Student: A tryptophan sits beside a glutamate in a helical, largely acidic site on barstar, the barnase inhibitor, here from Actinomadura luteofluorescens. How does a nanobody engage that surface?

Target: MTSLPPWLTLTSDPVRAAVDGHACRTRAAFFRAAARALGFPDYFGHNWDAFLDCLRDLDRPALTVAHADELLAEEDLRQLAILLEILAEWEVPTTFAAASERMPALRTRLAAALP

Starting nanobody: QVQLVETGGGLVQAGGSLRLSCAASGNISNIFRMGWFRQAPGKQRELVAAIMGPLLTKYADSVKGRFTISRDNTKGSVYLQMNSLKPEDTAVYYCAAGRRGSRSGDYDYWGRGTQVTVSS

Modelled complex:
Amino acid sequence: MTSLPPWLTLTSDPVRAAVDGHACRTRAAFFRAAARALGFPDYFGHNWDAFLDCLRDLDRPALTVAHADELLAEEDLRQLAILLEILAEWEVPTTFAAASERMPALRTRLAAALP
Amino acid sequence: QVQLVETGGGLVQAGGSLRLSCAASGNISNIFRMGWFRQAPGKQRELVAAIMGPLLTKYADSVKGRFTISRDNTKGSVYLQMNSLKPEDTAVYYCAAGRRGSRSGDYDYWGRGTQVTVSS
């Protein structure tokens, strides 16, 4: 298994998360939750190009996801991979939280989605 | 400071295929996004395809399913595989690159273009 990139932290500790992976199993739900959590402008287009541009415009954005094993779980794995590419590109400090018993599933998904 | 050179253009019959290549040279470490544009005589230049990371791609509706953009990040090269070509694909095709910090739709560097002609 490849080591985690420096911008990504995994934890089983309780977190105060801006995004709940359980509520964000689809791409559409993720875009709505991320826009609220990160304060994206009203014209946010709910697509990956818009997400990339809005993130770039923020001052030192960071992302914390609870139940991260469920994030985008109803989507093709490529959607998670695209999210990770964008977070890596801007080196957005990111915390993925999951219960200890779910951590192996989360690590497996990340190994398959990370480059 | 960045030079983009297109190759692979030419004449092809409708239904045929071509593969365009774009080589970047110069200060390529600051290039974050690459794309292909085309311009037919008397028309505005239009985006054909763009690529930022290996999976983050965008296509014009007129070429979806027929064209594929890809990128060799280690060489700063971008490619356009064009299948099922139609006469309306006839145009000069330009390679373009956006620098880190630019908007997703902004391109700072442009090649000289390569002619693609699709005969009926």

Tutor: Through its three CDR loops, though all structures and binding outcomes here are computed, not measured. Numbering is sequential along each chain. Mutated residues are the binder's, and the partners they touch are the target's.

Student: Take methionine 52 to leucine, proline 54 to threonine, arginine 100 to lysine and glycine 101 to alanine. The originals meet target Leu52, Glu85, the Glu89/Trp90 pair and, faintly, Arg56, respectively. True or false: this costs binding.

Tutor: False; predicted binding rises, making this the baseline. Thr54 adds hydrogen bonds to Glu85, Lys100 preserves the Glu89 salt bridge, and binder Leu56 reaches Trp48. The new bonds may help, but no mutation is isolated.

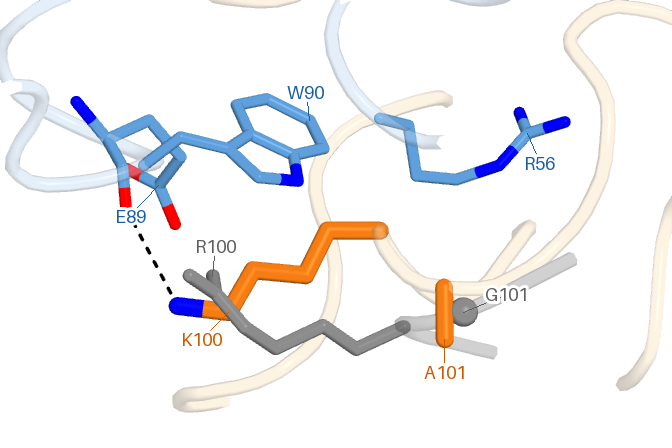
Arginine 100 to lysine and glycine 101 to alanine near Arg56, Glu89 and Trp90, with old side chains gray, new ones orange and target residues blue. These views use one predicted model apiece and draw its polar contacts as dashes; some don't hold up in repeat predictions, and the text doesn't count them.

Student: What is the net effect of phenylalanine 32 to isoleucine, glycine 53 to glutamate, leucine 55 to valine and arginine 103 to lysine? Phe32 covers target Leu52, Glu89 and Trp90; Gly53 grazes Glu85; Leu55 lies against Ala81 and Ile82; Arg103 is near Arg56.

Tutor: A large predicted loss, with no reliable placement of the binder. Smaller hydrophobic side chains and an acid beside Glu85 are both suspects.

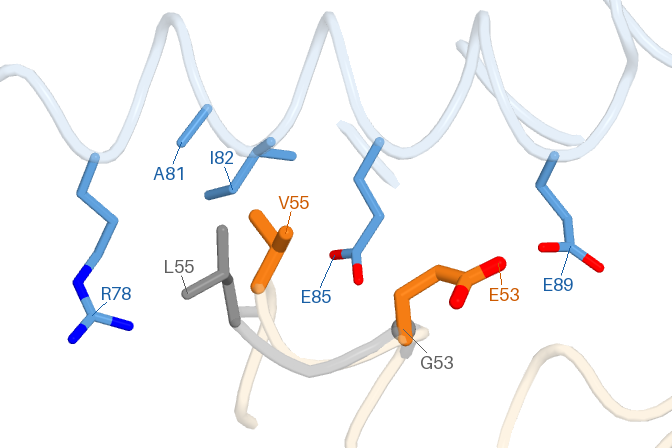
Leucine 55 to valine and glycine 53 to glutamate, overlaid on the earlier pose near Ala81, Ile82 and Glu85.

Student: Leu55 also hydrogen-bonds to Arg78 through its backbone. Does leucine 55 to phenylalanine enhance affinity?

Tutor: No, predicted affinity is diminished. The ring touches Ala81, Ile82 and Glu85, but the Arg78 bond disappears, perhaps because the bulk shifts the loop.

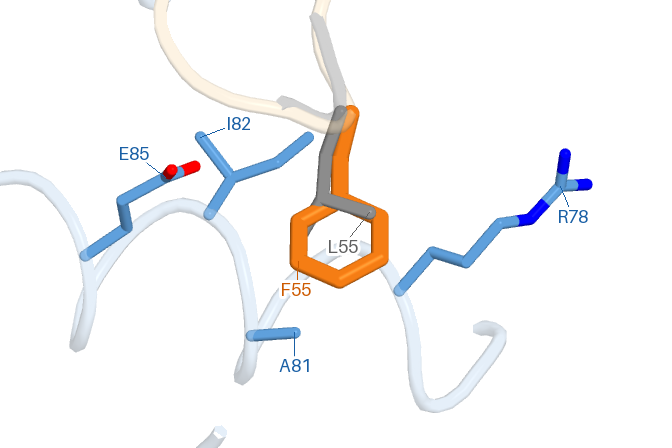
Leucine 55 to phenylalanine beside Arg78, Ala81, Ile82 and Glu85.

Student: Rate threonine 54 to arginine, lysine 100 to alanine, alanine 101 to glycine and serine 104 to alanine. The originals bond to Glu85, pair with Glu89, brush Arg56 and bond to Asp53, respectively.

Tutor: Very harmful, most likely; no trustworthy pose emerges. Several polar links to target acids are changed together, so the blame cannot be divided.

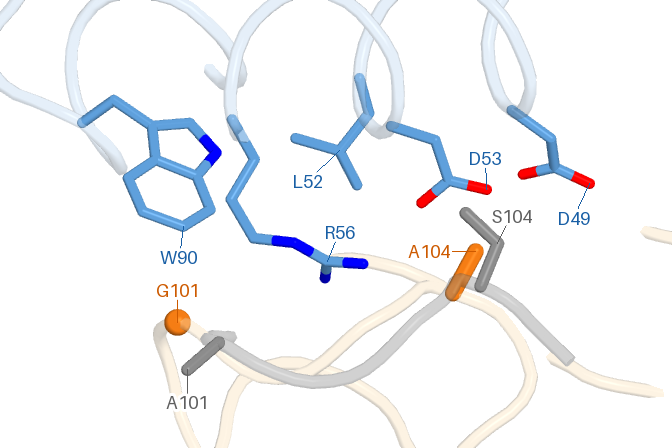
Serine 104 to alanine and alanine 101 to glycine, with Asp49, Asp53 and Arg56.

Student: Thr54 holds Glu85 by both backbone and side chain. What is expected of threonine 54 to glutamate?

Tutor: Binding is likely impaired relative to the baseline. Only the backbone bond survives, presumably because a carboxylate cannot donate a hydrogen bond as the hydroxyl does, and repels Glu85.

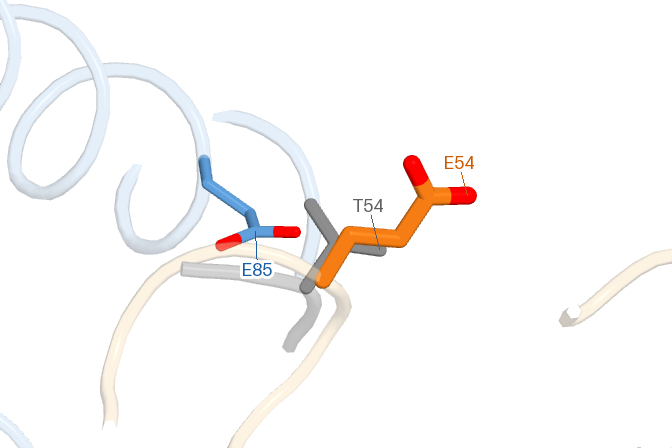
Threonine 54 to glutamate beside Glu85.

Student: Does leucine 55 to isoleucine improve complementarity where Leu55 meets Arg78, Ala81 and Ile82?

Tutor: Yes, predicted binding improves, and this becomes the baseline. Ile55 rests against all three, though without the Arg78 backbone bond, so losing that bond cannot alone explain phenylalanine's result. A compact, branched shape probably fits better.

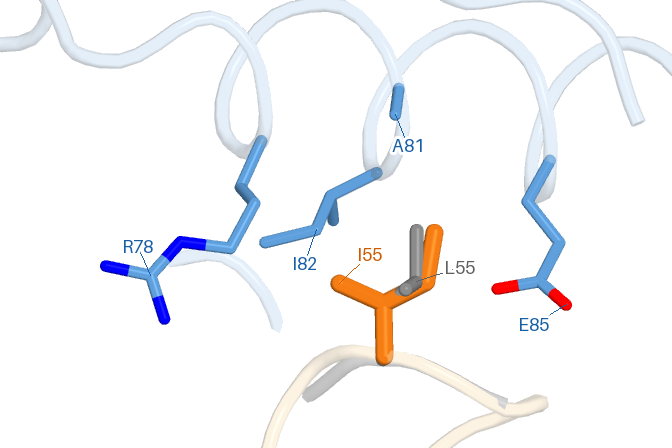
Leucine 55 to isoleucine among Arg78, Ala81, Ile82 and Glu85.

Student: Consider threonine 54 to proline, isoleucine 55 to tyrosine, leucine 56 to methionine and serine 102 to glycine. The originals engage Glu85, the Ala81 patch, Trp48 with Ile82, and Arg56, respectively. True or false: binding suffers.

Tutor: True, much predicted binding is lost. Met56 touches more of the target, but Pro54 cannot donate threonine's hydrogen bonds, and Lys100 stops packing against Glu89. Those losses, or another ring at 55, may be responsible.

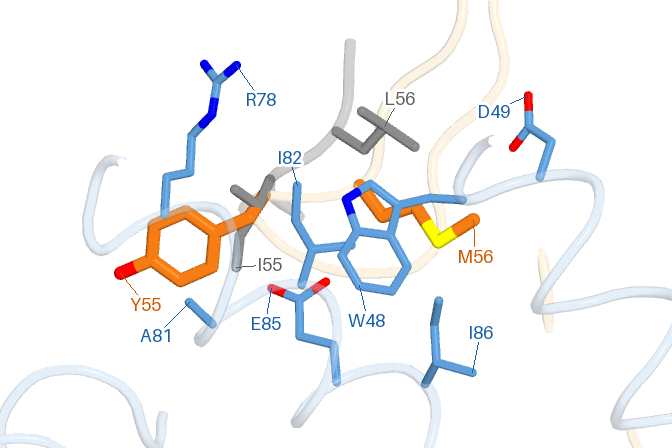
Isoleucine 55 to tyrosine and leucine 56 to methionine near Trp48, Ala81, Ile82 and Glu85.

Student: What is the net effect of serine 29 to leucine, arginine 33 to tyrosine, lysine 100 to valine and serine 102 to asparagine? Ser29 skims Glu89, Arg33 is near Arg56, Lys100 meets Glu89 and Trp90, and Ser102's backbone bonds to Arg56.

Tutor: A steep computed loss, leaving the binding arrangement uncertain. Valine cannot form the Glu89 salt bridge, though the other mutations may contribute.

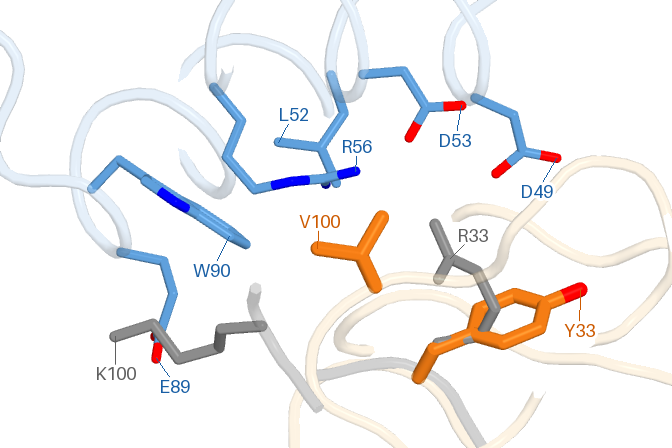
Lysine 100 to valine and arginine 33 to tyrosine, overlaid on the earlier pose near Arg56, Glu89 and Trp90.

Student: Ser104 sits against Asp49 and hydrogen-bonds to Asp53. Does serine 104 to asparagine enhance affinity?

Tutor: No, it is predicted to fall. Asn104 keeps the Asp53 bonds and adds others to Arg56 and the Asp49 backbone, so the contacts do not explain the decline.

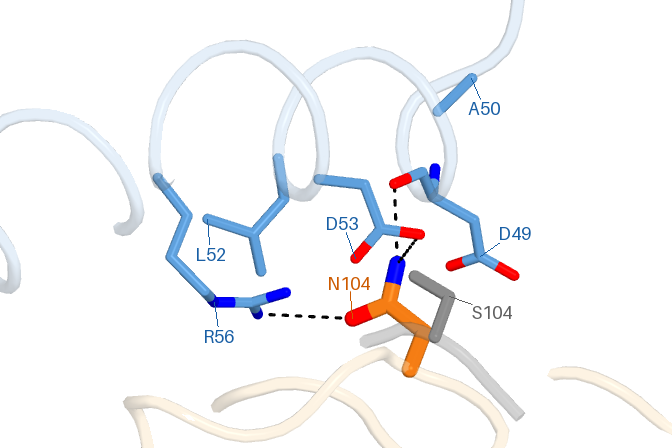
Serine 104 to asparagine among Asp49, Asp53 and Arg56.

Student: Rate lysine 100 to tyrosine, where the lysine lies along Trp90 and pairs with Glu89.

Tutor: Severely harmful in the prediction, which finds no dependable pose. A ring might suit tryptophan, but it brings bulk and no positive charge for Glu89.

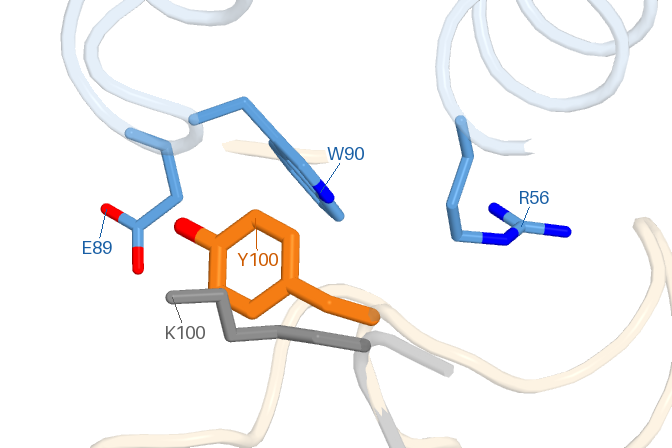
Lysine 100 to tyrosine, overlaid on the earlier pose near Arg56, Glu89 and Trp90.

Student: What is expected of phenylalanine 32 to glutamine, leucine 52 to glutamate, threonine 54 to leucine and serine 102 to threonine? Phe32 spans target Leu52, Glu85, Glu89 and Trp90; the others meet target Leu52, Glu85 and Arg56, respectively.

Tutor: Binding is likely far below the baseline. Gln32 only grazes Glu89, Glu52 brings negative charge near Asp49, Leu54 lacks the hydroxyl, and Thr102 loses the Arg56 bond. Any of these could matter.

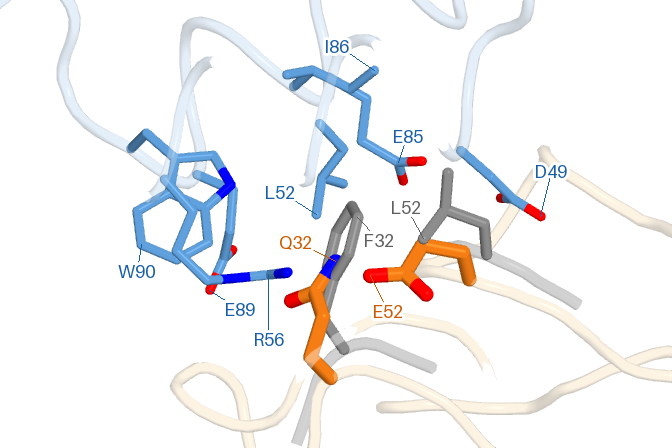
Phenylalanine 32 to glutamine and leucine 52 to glutamate near target Asp49, Leu52, Glu89 and Trp90.

Student: Arg33 lies close to the target's Arg56. Does arginine 33 to glutamine improve complementarity?

Tutor: Yes, modelled binding improves, giving a new baseline. Gln33 makes no lasting contact, while Ile55 gains a backbone bond to Arg78. Relief of repulsion between the arginines is the likely reason.

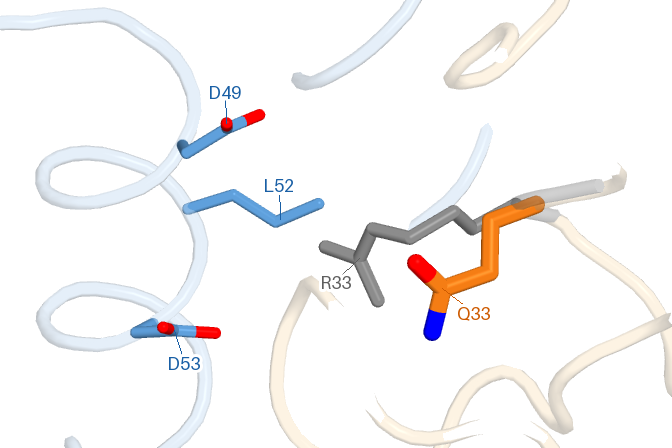
Arginine 33 to glutamine, with target Asp49, Leu52 and Asp53.

Student: Take glycine 53 to histidine, isoleucine 55 to lysine, leucine 56 to isoleucine and arginine 103 to histidine. Gly53 skims Glu85, Ile55 and Leu56 share Ile82, and Arg103 pairs with Asp57. True or false: this costs binding.

Tutor: True, the predicted loss is large, and no pose is convincing. Crowding at 53, charge on a hydrophobic patch and a lost Asp57 salt bridge are all plausible causes.

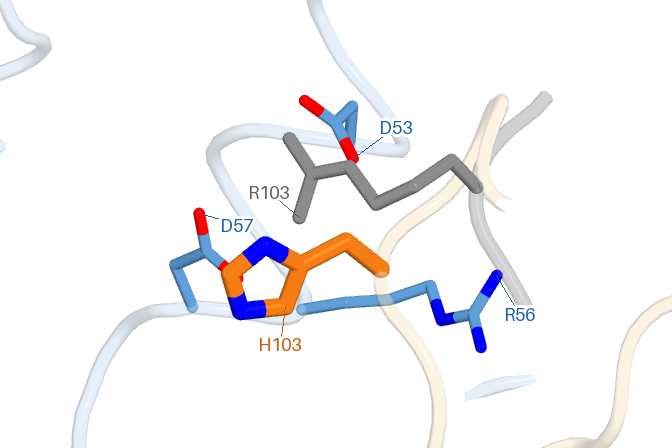
Arginine 103 to histidine near Asp53, Arg56 and Asp57.

Student: What is the net effect of lysine 100 to alanine alone? Lys100 engages Glu89 and Trp90, and its backbone bonds to Arg56.

Tutor: A large predicted loss. Only the Arg56 bond remains. Together with the tyrosine result, this suggests the position needs both reach and positive charge.

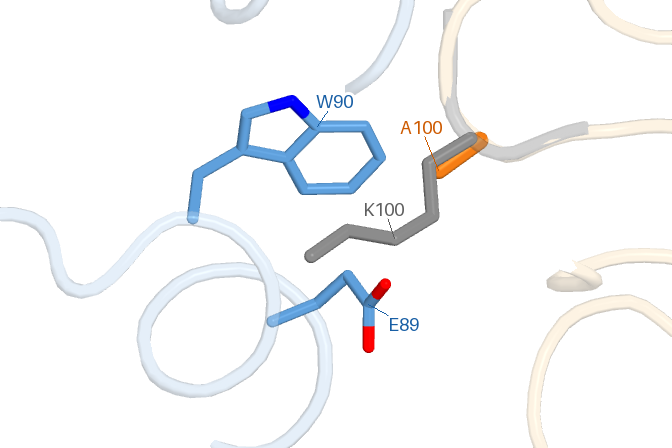
Lysine 100 to alanine beside Glu89 and Trp90.

Student: Gly53 has only glancing contact with Glu85. Does glycine 53 to methionine enhance affinity?

Tutor: No, computed affinity drops sharply. Met53 reaches Glu85, Ile86 and Glu89, but Ile55 stops packing on Arg78 and Ser104 loses a bond to the Asp49 backbone. The side chain may wedge the partners out of alignment.

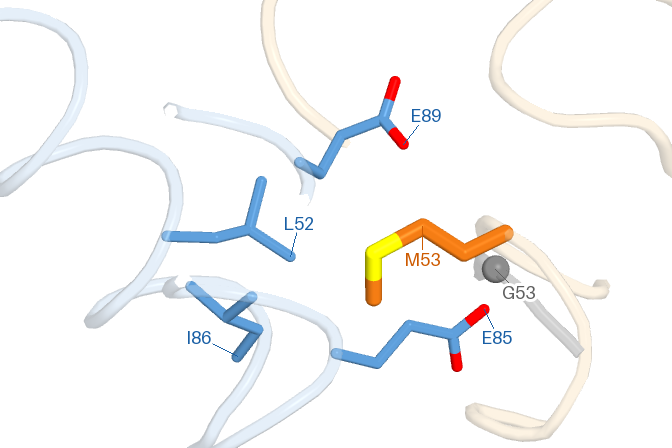
Glycine 53 to methionine among target Leu52, Glu85, Ile86 and Glu89.

Student: Rate alanine 101 to lysine, where the alanine just brushes Arg56.

Tutor: Neutral, most likely, so the baseline stays. Lys101 also hardly touches Arg56, suggesting its charge points away.

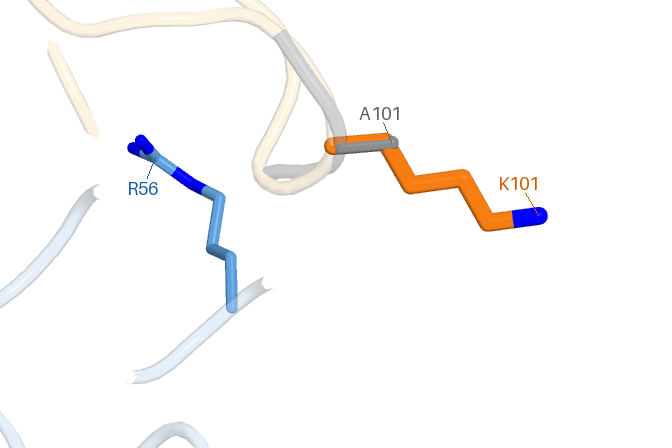
Alanine 101 to lysine near Arg56.

Student: Which design is best overall?

Tutor: The one carrying Gln33, Leu52, Thr54, Ile55, Lys100 and Ala101. It is predicted to bind far better than the start, with moderate confidence in its interface.

Final nanobody: QVQLVETGGGLVQAGGSLRLSCAASGNISNIFQMGWFRQAPGKQRELVAAILGTILTKYADSVKGRFTISRDNTKGSVYLQMNSLKPEDTAVYYCAAGRKASRSGDYDYWGRGTQVTVSS

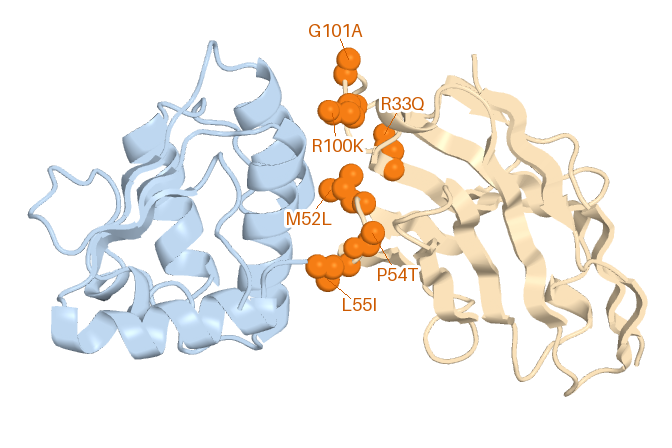
The final complex, with the target pale blue, the binder pale orange and side chains that differ from the start as orange spheres.

Student: What does this target want?

Tutor: The predictions favor a long, positive side chain at 100 for Glu89 and Trp90, threonine at 54 for Glu85, isoleucine at 55 for Ala81 and Ile82, and serine at 104 for Asp53. Binder Phe32, Leu52 and Leu56 supply hydrophobic packing, while Lys58 and Arg103 pair with Asp49 and Asp57, though none is tested alone.

The predictions disfavor bulk in place of Gly53, rings at 55 or 100, an acid at 54 and arginine at 33. Extra contacts do not guarantee a gain: shape and charge appear to matter more.